Q: What chemical problem does this site on the DUF1844 domain-containing protein pose?

A: A binder has to cover a largely nonpolar, helical surface while accommodating the polar and charged groups around it. The structures and binding effects here are all computed, and none is measured.

Q: The target is: MAEVPPGGTLAAHVLLDAVVSQSPEAPMADNIAVLELALQRLTPDSGLPDDEIPDPGDTVAAAIVCLSWLAARLAAKSGTSLEEIVGDLREFVDSL

The starting design, a 64-residue minibinder with two helices, is: MSKSKYSKEEKKIAAQIILFSIFLLQVLAALLADEPKSKERVKKLAKNAKEVADNYDKKIDKEE

The predicted pose of the binder on its target:
């Protein structure tokens, strides 16, 4: 297990590119354009043949793998547990 | 014309999945930074993501 399908690999890279390109300090228009590019790359508007565009399920799988990997790495580096990291995330969401 | 692999509803859901995934990754990144001012930036990102999703929905509804 532990492998992302080929379509999920593309989706993971597109999602991660969008995350890296987001900047809390950047102008709103720049951050909106990054999100629109991610949609363009992962939807039928990409200009790619439909069979080269990842299925939505591949995108979900890619997101879950990325999130789980980051959460586990944070827990390991912080000397905490995944449950504590999830609790911190819950508190962050409640503070919004 | 209806031979597209995906219906309009499926395209809208796929776009929502993509934008939600980016949002969750950004929320996790904000948690890693442990910065109080990151909350305001995450709220702005959520608003921007919703605007992009709404614009995409309108684009798909006009598509034939």
């Amino acid at each position: 297990m532990a492998e992302v399908p080929p379509g999920g690999t593309l989706a993971a890279h597109v999602l991660l590119d969008a995350v890296v390109s987001q900047s809390p300090e950047a102008p709103m228009a720049d951050n909106i354009a990054v999100l629109e590019l991610a949609l363009q790359r992962l939807t039928p508007d990409s200009g790619l043949p439909d069979d080269e565009i990842p299925d939505p399920g591949d995108t979900v799988a890619a997101a879950i793998v990325c999130l789980s990997w980051l959460a586990a790495r944070l827990a390991a580096k912080s000397g905490t547990s995944l449950e504590e990291i999830v609790g911190d995330l819950r508190e962050f969401v409640d503070s919004l | 014309m209806s031979k597209s692999k995906y219906s309009k509803e499926e395209k809208k859901i796929a776009a929502q999945i993509i934008l939600f995934s980016i949002f969750l990754l950004q929320v996790l990144a904000a948690l890693l930074a442990d910065e109080p001012k990151s909350k305001e930036r995450v709220k702005k990102l959520a608003k921007n993501a919703k605007e992009v999703a709404d614009n995409y929905d309108k684009k798909i509804d006009k598509e034939e």

Each variant is made from the baseline, the best design so far. What does binder change K39E do to target engagement?

A: It is predicted to strengthen it, and becomes the baseline. In helix 2, K39 lies against target F92 and hydrogen-bonds to target S95, whereas glutamate only grazes F92. Some helix 1 contacts also disappear, so the contacts don't explain the gain.

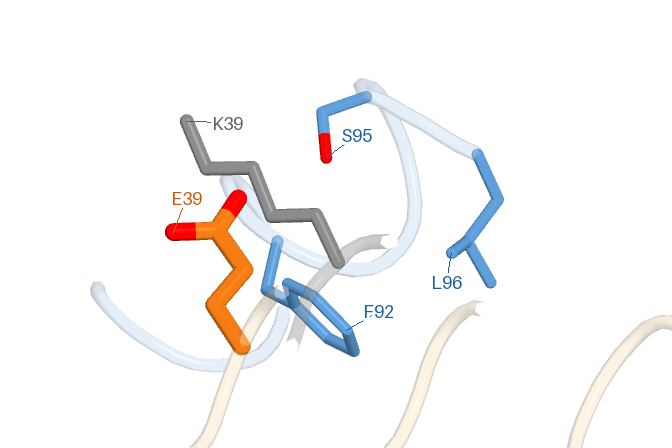
K39E beside target F92, S95 and L96, with the old side chain gray, the new one orange and target residues blue. Here and below, any dashes link polar atoms that lie close in one sampled model; the text goes by what most predictions agree on, which may be fewer bonds.

Q: How does I22L+L25F+E63K alter the interaction?

A: The modelled interaction is diminished, and the baseline stays. In helix 1, I22 sits against target L15, A18 and L35, and L25 against target V19, C66, L67 and L70. Loop residue E63 lies near the like charge of target D45. The variant cannot be placed reliably; perhaps disturbed packing outweighs any relief of repulsion.

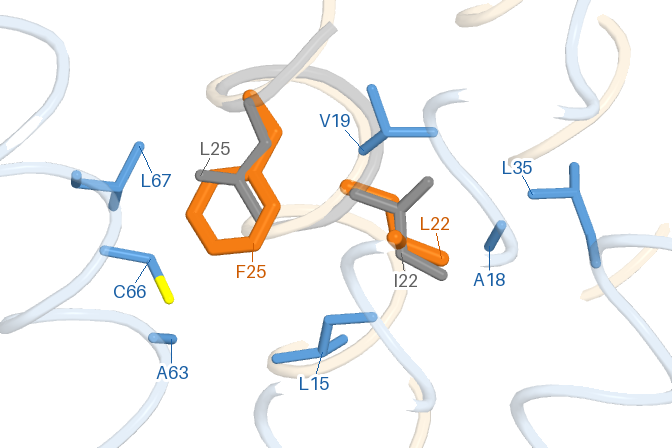
I22L and L25F with target L15, A18, V19, L35, A63, C66 and L67.

Q: Up, down or flat: where does I22F take binding?

A: Far down, by prediction, so it is dropped. No dependable bound structure emerges. The space by target L15, A18 and L35 plausibly fits isoleucine's shape but not an aromatic ring.

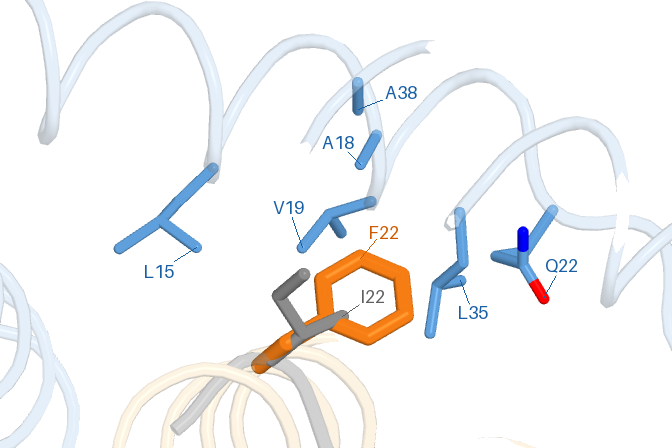
I22F with target L15, A18, V19, Q22, L35 and A38.

Q: What is the consequence of L32T+R41Q+E51G for engagement?

A: Little change is expected, and the baseline stands. In helix 1, T32 keeps leucine's contact with target L74 and the backbone hydrogen bond to target K77, but covers less surface. In helix 2, Q41 gives up target P24 and a salt bridge to target E25, while G51 leaves target I32. A new hydrogen bond from binder N48 to target Q22 may compensate.

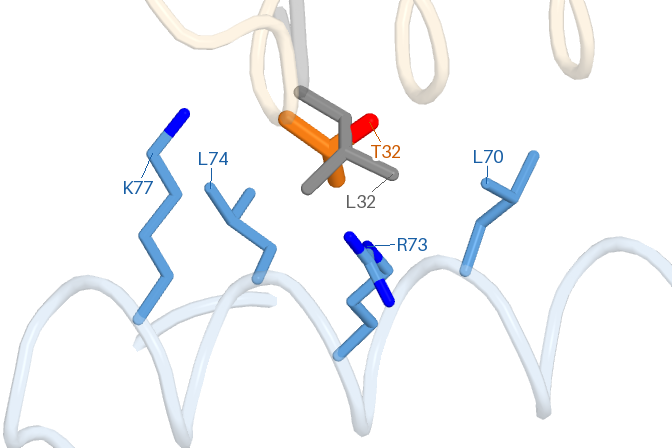
L32T with target L70, R73, L74 and K77.

Q: What happens to the interaction with L19H+L45G?

A: It is greatly diminished in the prediction, and neither change is kept. L19 in helix 1 meets target L35 and L39, and L45 in helix 2 meets target Q22 and P24. The variant's placement is uncertain. Histidine adds polarity, while glycine removes a side chain and tends to loosen helices, so either could be responsible.

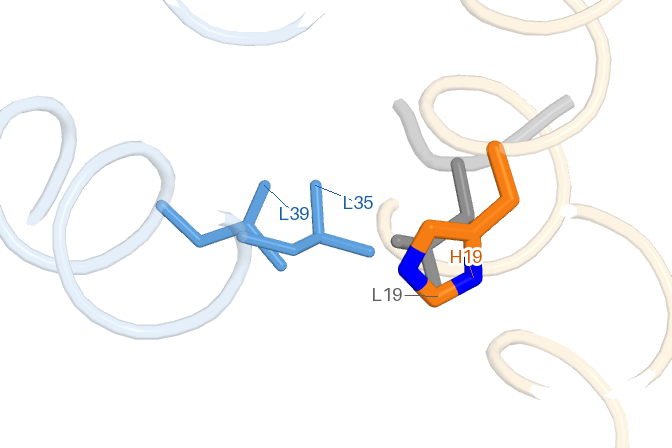
L19H with target L35 and L39.

Q: Does binding go up, go down or stay flat with Q26N+E39H?

A: Predicted binding goes down, so the baseline holds. Q26 in helix 1 rests on target V19 and Q22, and E39 skims target F92. Without a trustworthy structure for the variant, the cause is unclear.

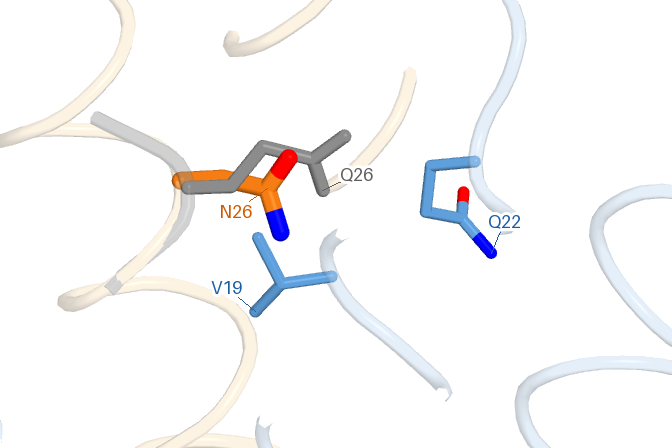
Q26N with target V19 and Q22.

Q: What should E10R+A14Q do to engagement?

A: Stronger engagement is predicted, and both changes are carried forward. Neither helix 1 position had a stable contact before. Now R10 brushes target P56, Q14 reaches target L39, and binder I18 and S21 gain target L15, although binder F23 loses its contacts. Longer side chains may help, but the credit cannot be divided.

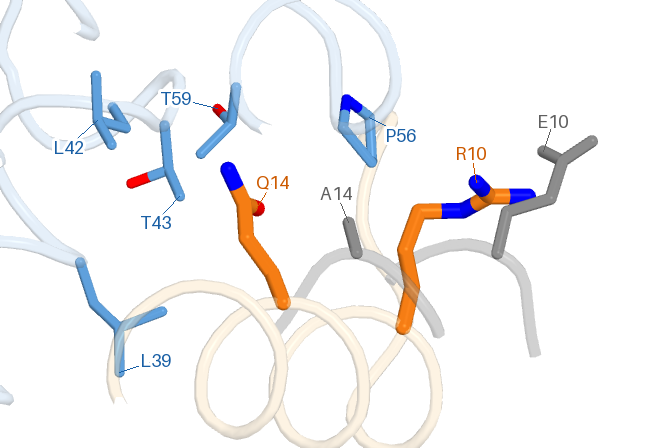
E10R and A14Q with target L39, L42, T43, P56 and T59.

Q: How does L25I+L28D affect the interaction?

A: The computed interaction is sharply diminished, and the pair is discarded. I25 keeps leucine's partners and adds target L70. Further along helix 1, L28 lies against target L67, L70 and A71; aspartate keeps L70 and hydrogen-bonds to the A71 backbone. That bond probably cannot repay the cost of stripping water from a charge among leucines.

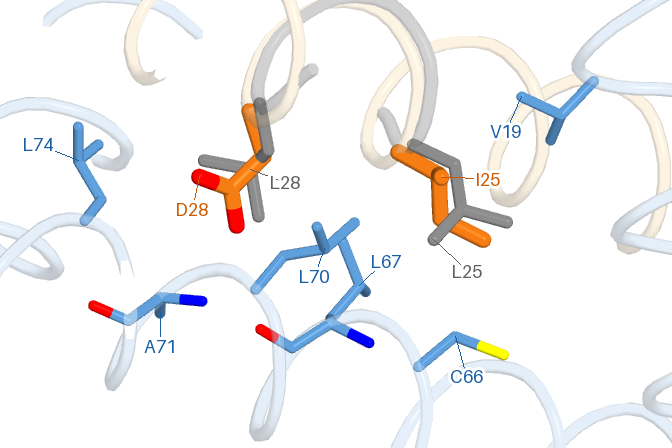
L25I and L28D with target V19, C66, L67, L70, A71 and L74.

Q: Up, down or flat for L45V?

A: Down, the model predicts, so leucine stays. L45 presses against target P24, which the shorter valine scarcely reaches. Binder Q14 also loses target L39, and binder L28 loses target A71. Reach seems to matter here.

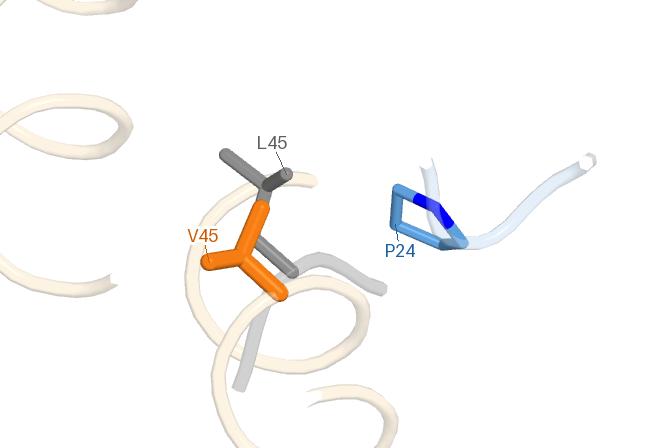
L45V with target P24.

Q: What follows for engagement from L25F+R41K?

A: Weaker engagement is expected, leaving the baseline as it is. F25 adds target L16, A63 and L70 to leucine's contacts, but K41 loses arginine's hold on target P24 and E25. Since position 41 lost those earlier without a net penalty, crowding by the ring is a reasonable suspect, though it is not isolated.

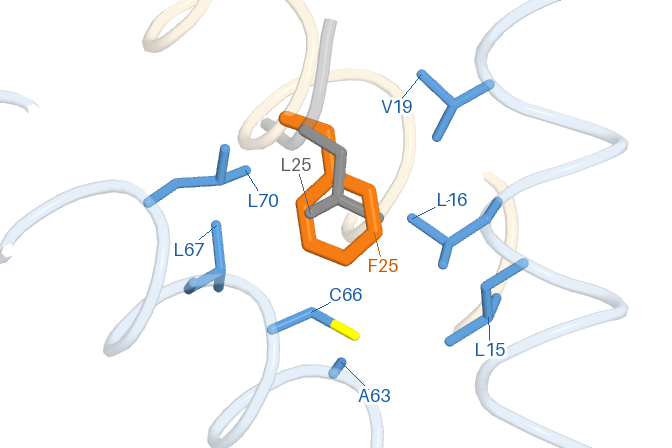
L25F with target L15, L16, V19, A63, C66, L67 and L70.

Q: How does Q26S+R41N alter the interaction?

A: The predicted interaction is enhanced, giving a new baseline. S26 gives up hydrogen bonds to the backbone of target V19 and Q22, and N41 loses the salt bridge to target E25 and most contact with target P24. The binder shifts: its K11 meets target P44, its I13 meets target P56, and its Q14 hydrogen-bonds to the target P54 backbone. Smaller side chains may let it settle differently.

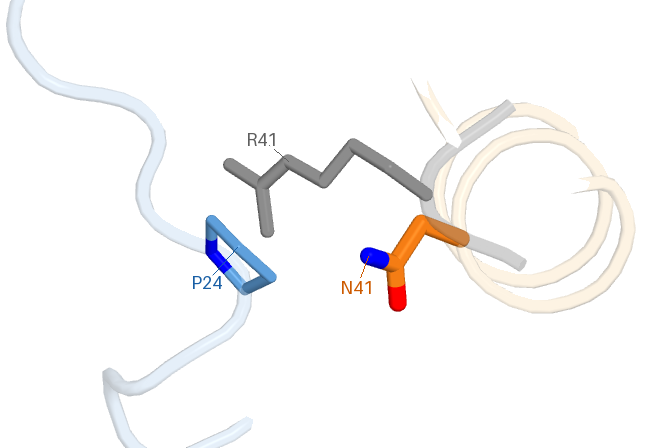
R41N with target P24, the old binder superimposed on the new pose.

Q: Is binding up, down or flat with Y6H+K11Y?

A: About flat, as modelled, so neither is adopted. Early in helix 1, H6 loses tyrosine's packing against target P44 and I53 and its hydrogen bond to the target P54 backbone. Y11 keeps P44, adds target T43 and hydrogen-bonds to target D50, while binder R10 gains backbone hydrogen bonds nearby. Gains and losses may cancel.

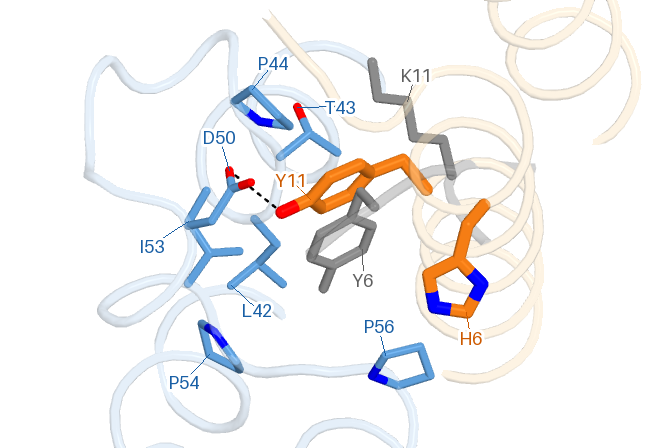
Y6H and K11Y with target L42, T43, P44, D50, I53, P54 and P56.

Q: What does I17A+V42G+N55R mean for engagement?

A: It is predicted to be stronger, and all three join the baseline. In helix 1, A17 keeps target T59 but releases target P56 and V60. In helix 2, where neither old residue had a lasting contact, G42 grazes target F92 and R55 forms a salt bridge with target E36. That charge pair is a plausible contributor, though untested alone.

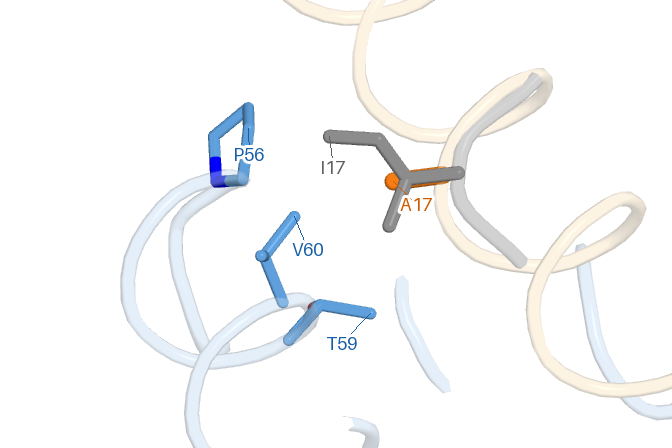
I17A with target P56, T59 and V60.

Q: How does the interaction respond to Y6H+K44W?

A: It is diminished in the model, and the baseline remains. H6 again loses tyrosine's contacts with target P44, I53 and P54, and binder K11 loses P44 too. In helix 2, W44 reaches target S23, P24 and N31 where lysine had no regular partner, apparently without making up the difference.

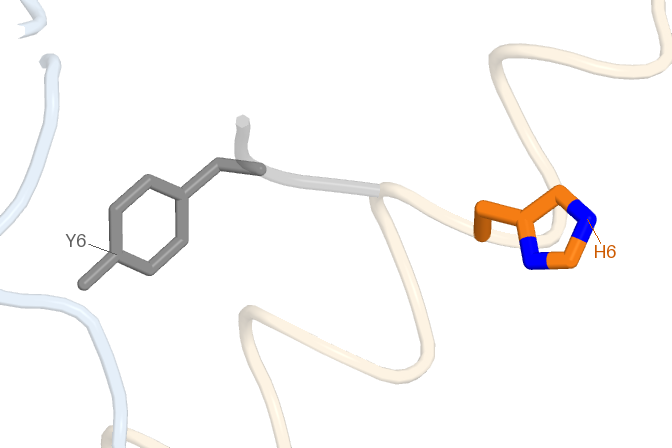
Y6H, with the old binder superimposed on the new pose and no target residue near enough to draw.

Q: Up, down or flat for L28E?

A: Computed binding is down, so L28 is retained. Glutamate touches the same target residues, L67, L70 and A71. As with aspartate, the likely problem is a charge in nonpolar surroundings.

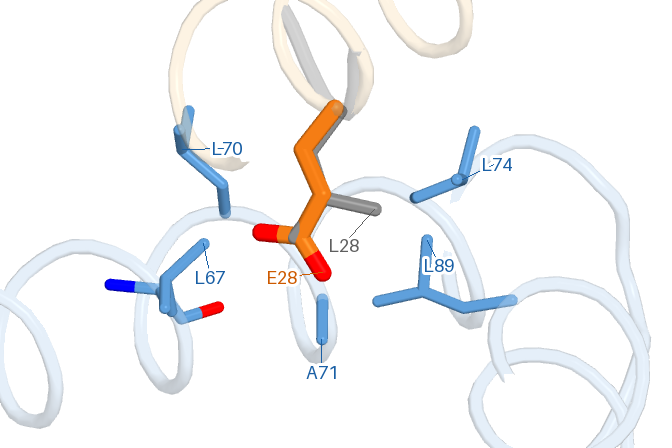
L28E with target L67, L70, A71, L74 and L89.

Q: What is the consequence of S7R+I18V for engagement?

A: Stronger engagement is predicted, and both helix 1 changes are kept. Position 7 has no stable contact before or after. V18 meets target L15, A38, L39 and L42 just as isoleucine does, and some packing elsewhere is lost. The contacts leave this gain unexplained.

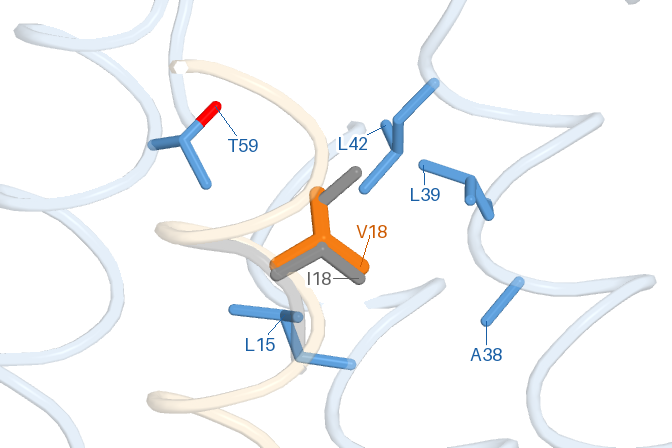
I18V with target L15, A38, L39, L42 and T59.

Q: Which design is best overall?

A: The one carrying S7R+E10R+A14Q+I17A+I18V+Q26S+K39E+R41N+V42G+N55R. It is predicted to bind far better than the start, with a confidently modelled interface.

Its sequence is: MSKSKYRKERKKIQAQAVLFSIFLLSVLAALLADEPKSEENGKKLAKNAKEVADRYDKKIDKEE

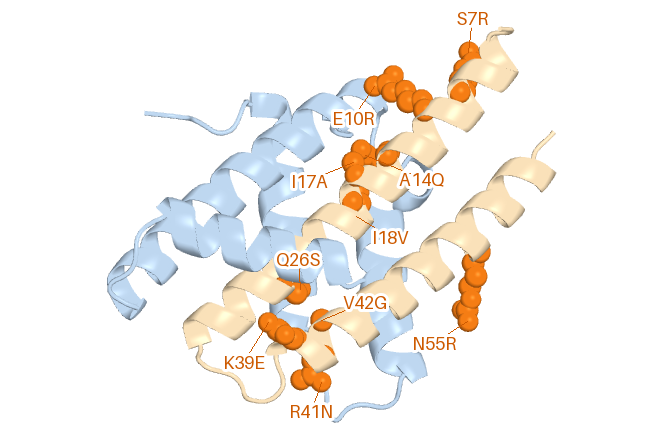
The final complex, with the target pale blue, the binder pale orange and side chains that differ from the start as orange spheres.

Q: What does this target want from a binder?

A: The predictions favor an aliphatic core on helix 1. Binder V18, I22 and L25 gather around target L15, while binder L25 and L28 cover target L67. Helix 2 adds nonpolar packing through L45 and V52 against target L35.

Around that core they favor matched polar groups: binder Q14 hydrogen-bonds to target T59 and nearby backbone, and binder D34, R55 and K59 pair with target K77, E36 and D45, respectively. Smaller residues at binder positions 17, 26, 41 and 42 are favored too, though only as parts of combined changes.

They argue against an aromatic ring at binder position 22, an acid at 28 and a shorter side chain at 45, and less certainly against phenylalanine at 25 or histidine at 6 or 19. Extra contact alone does not ensure better predicted binding; shape and polarity appear to matter more.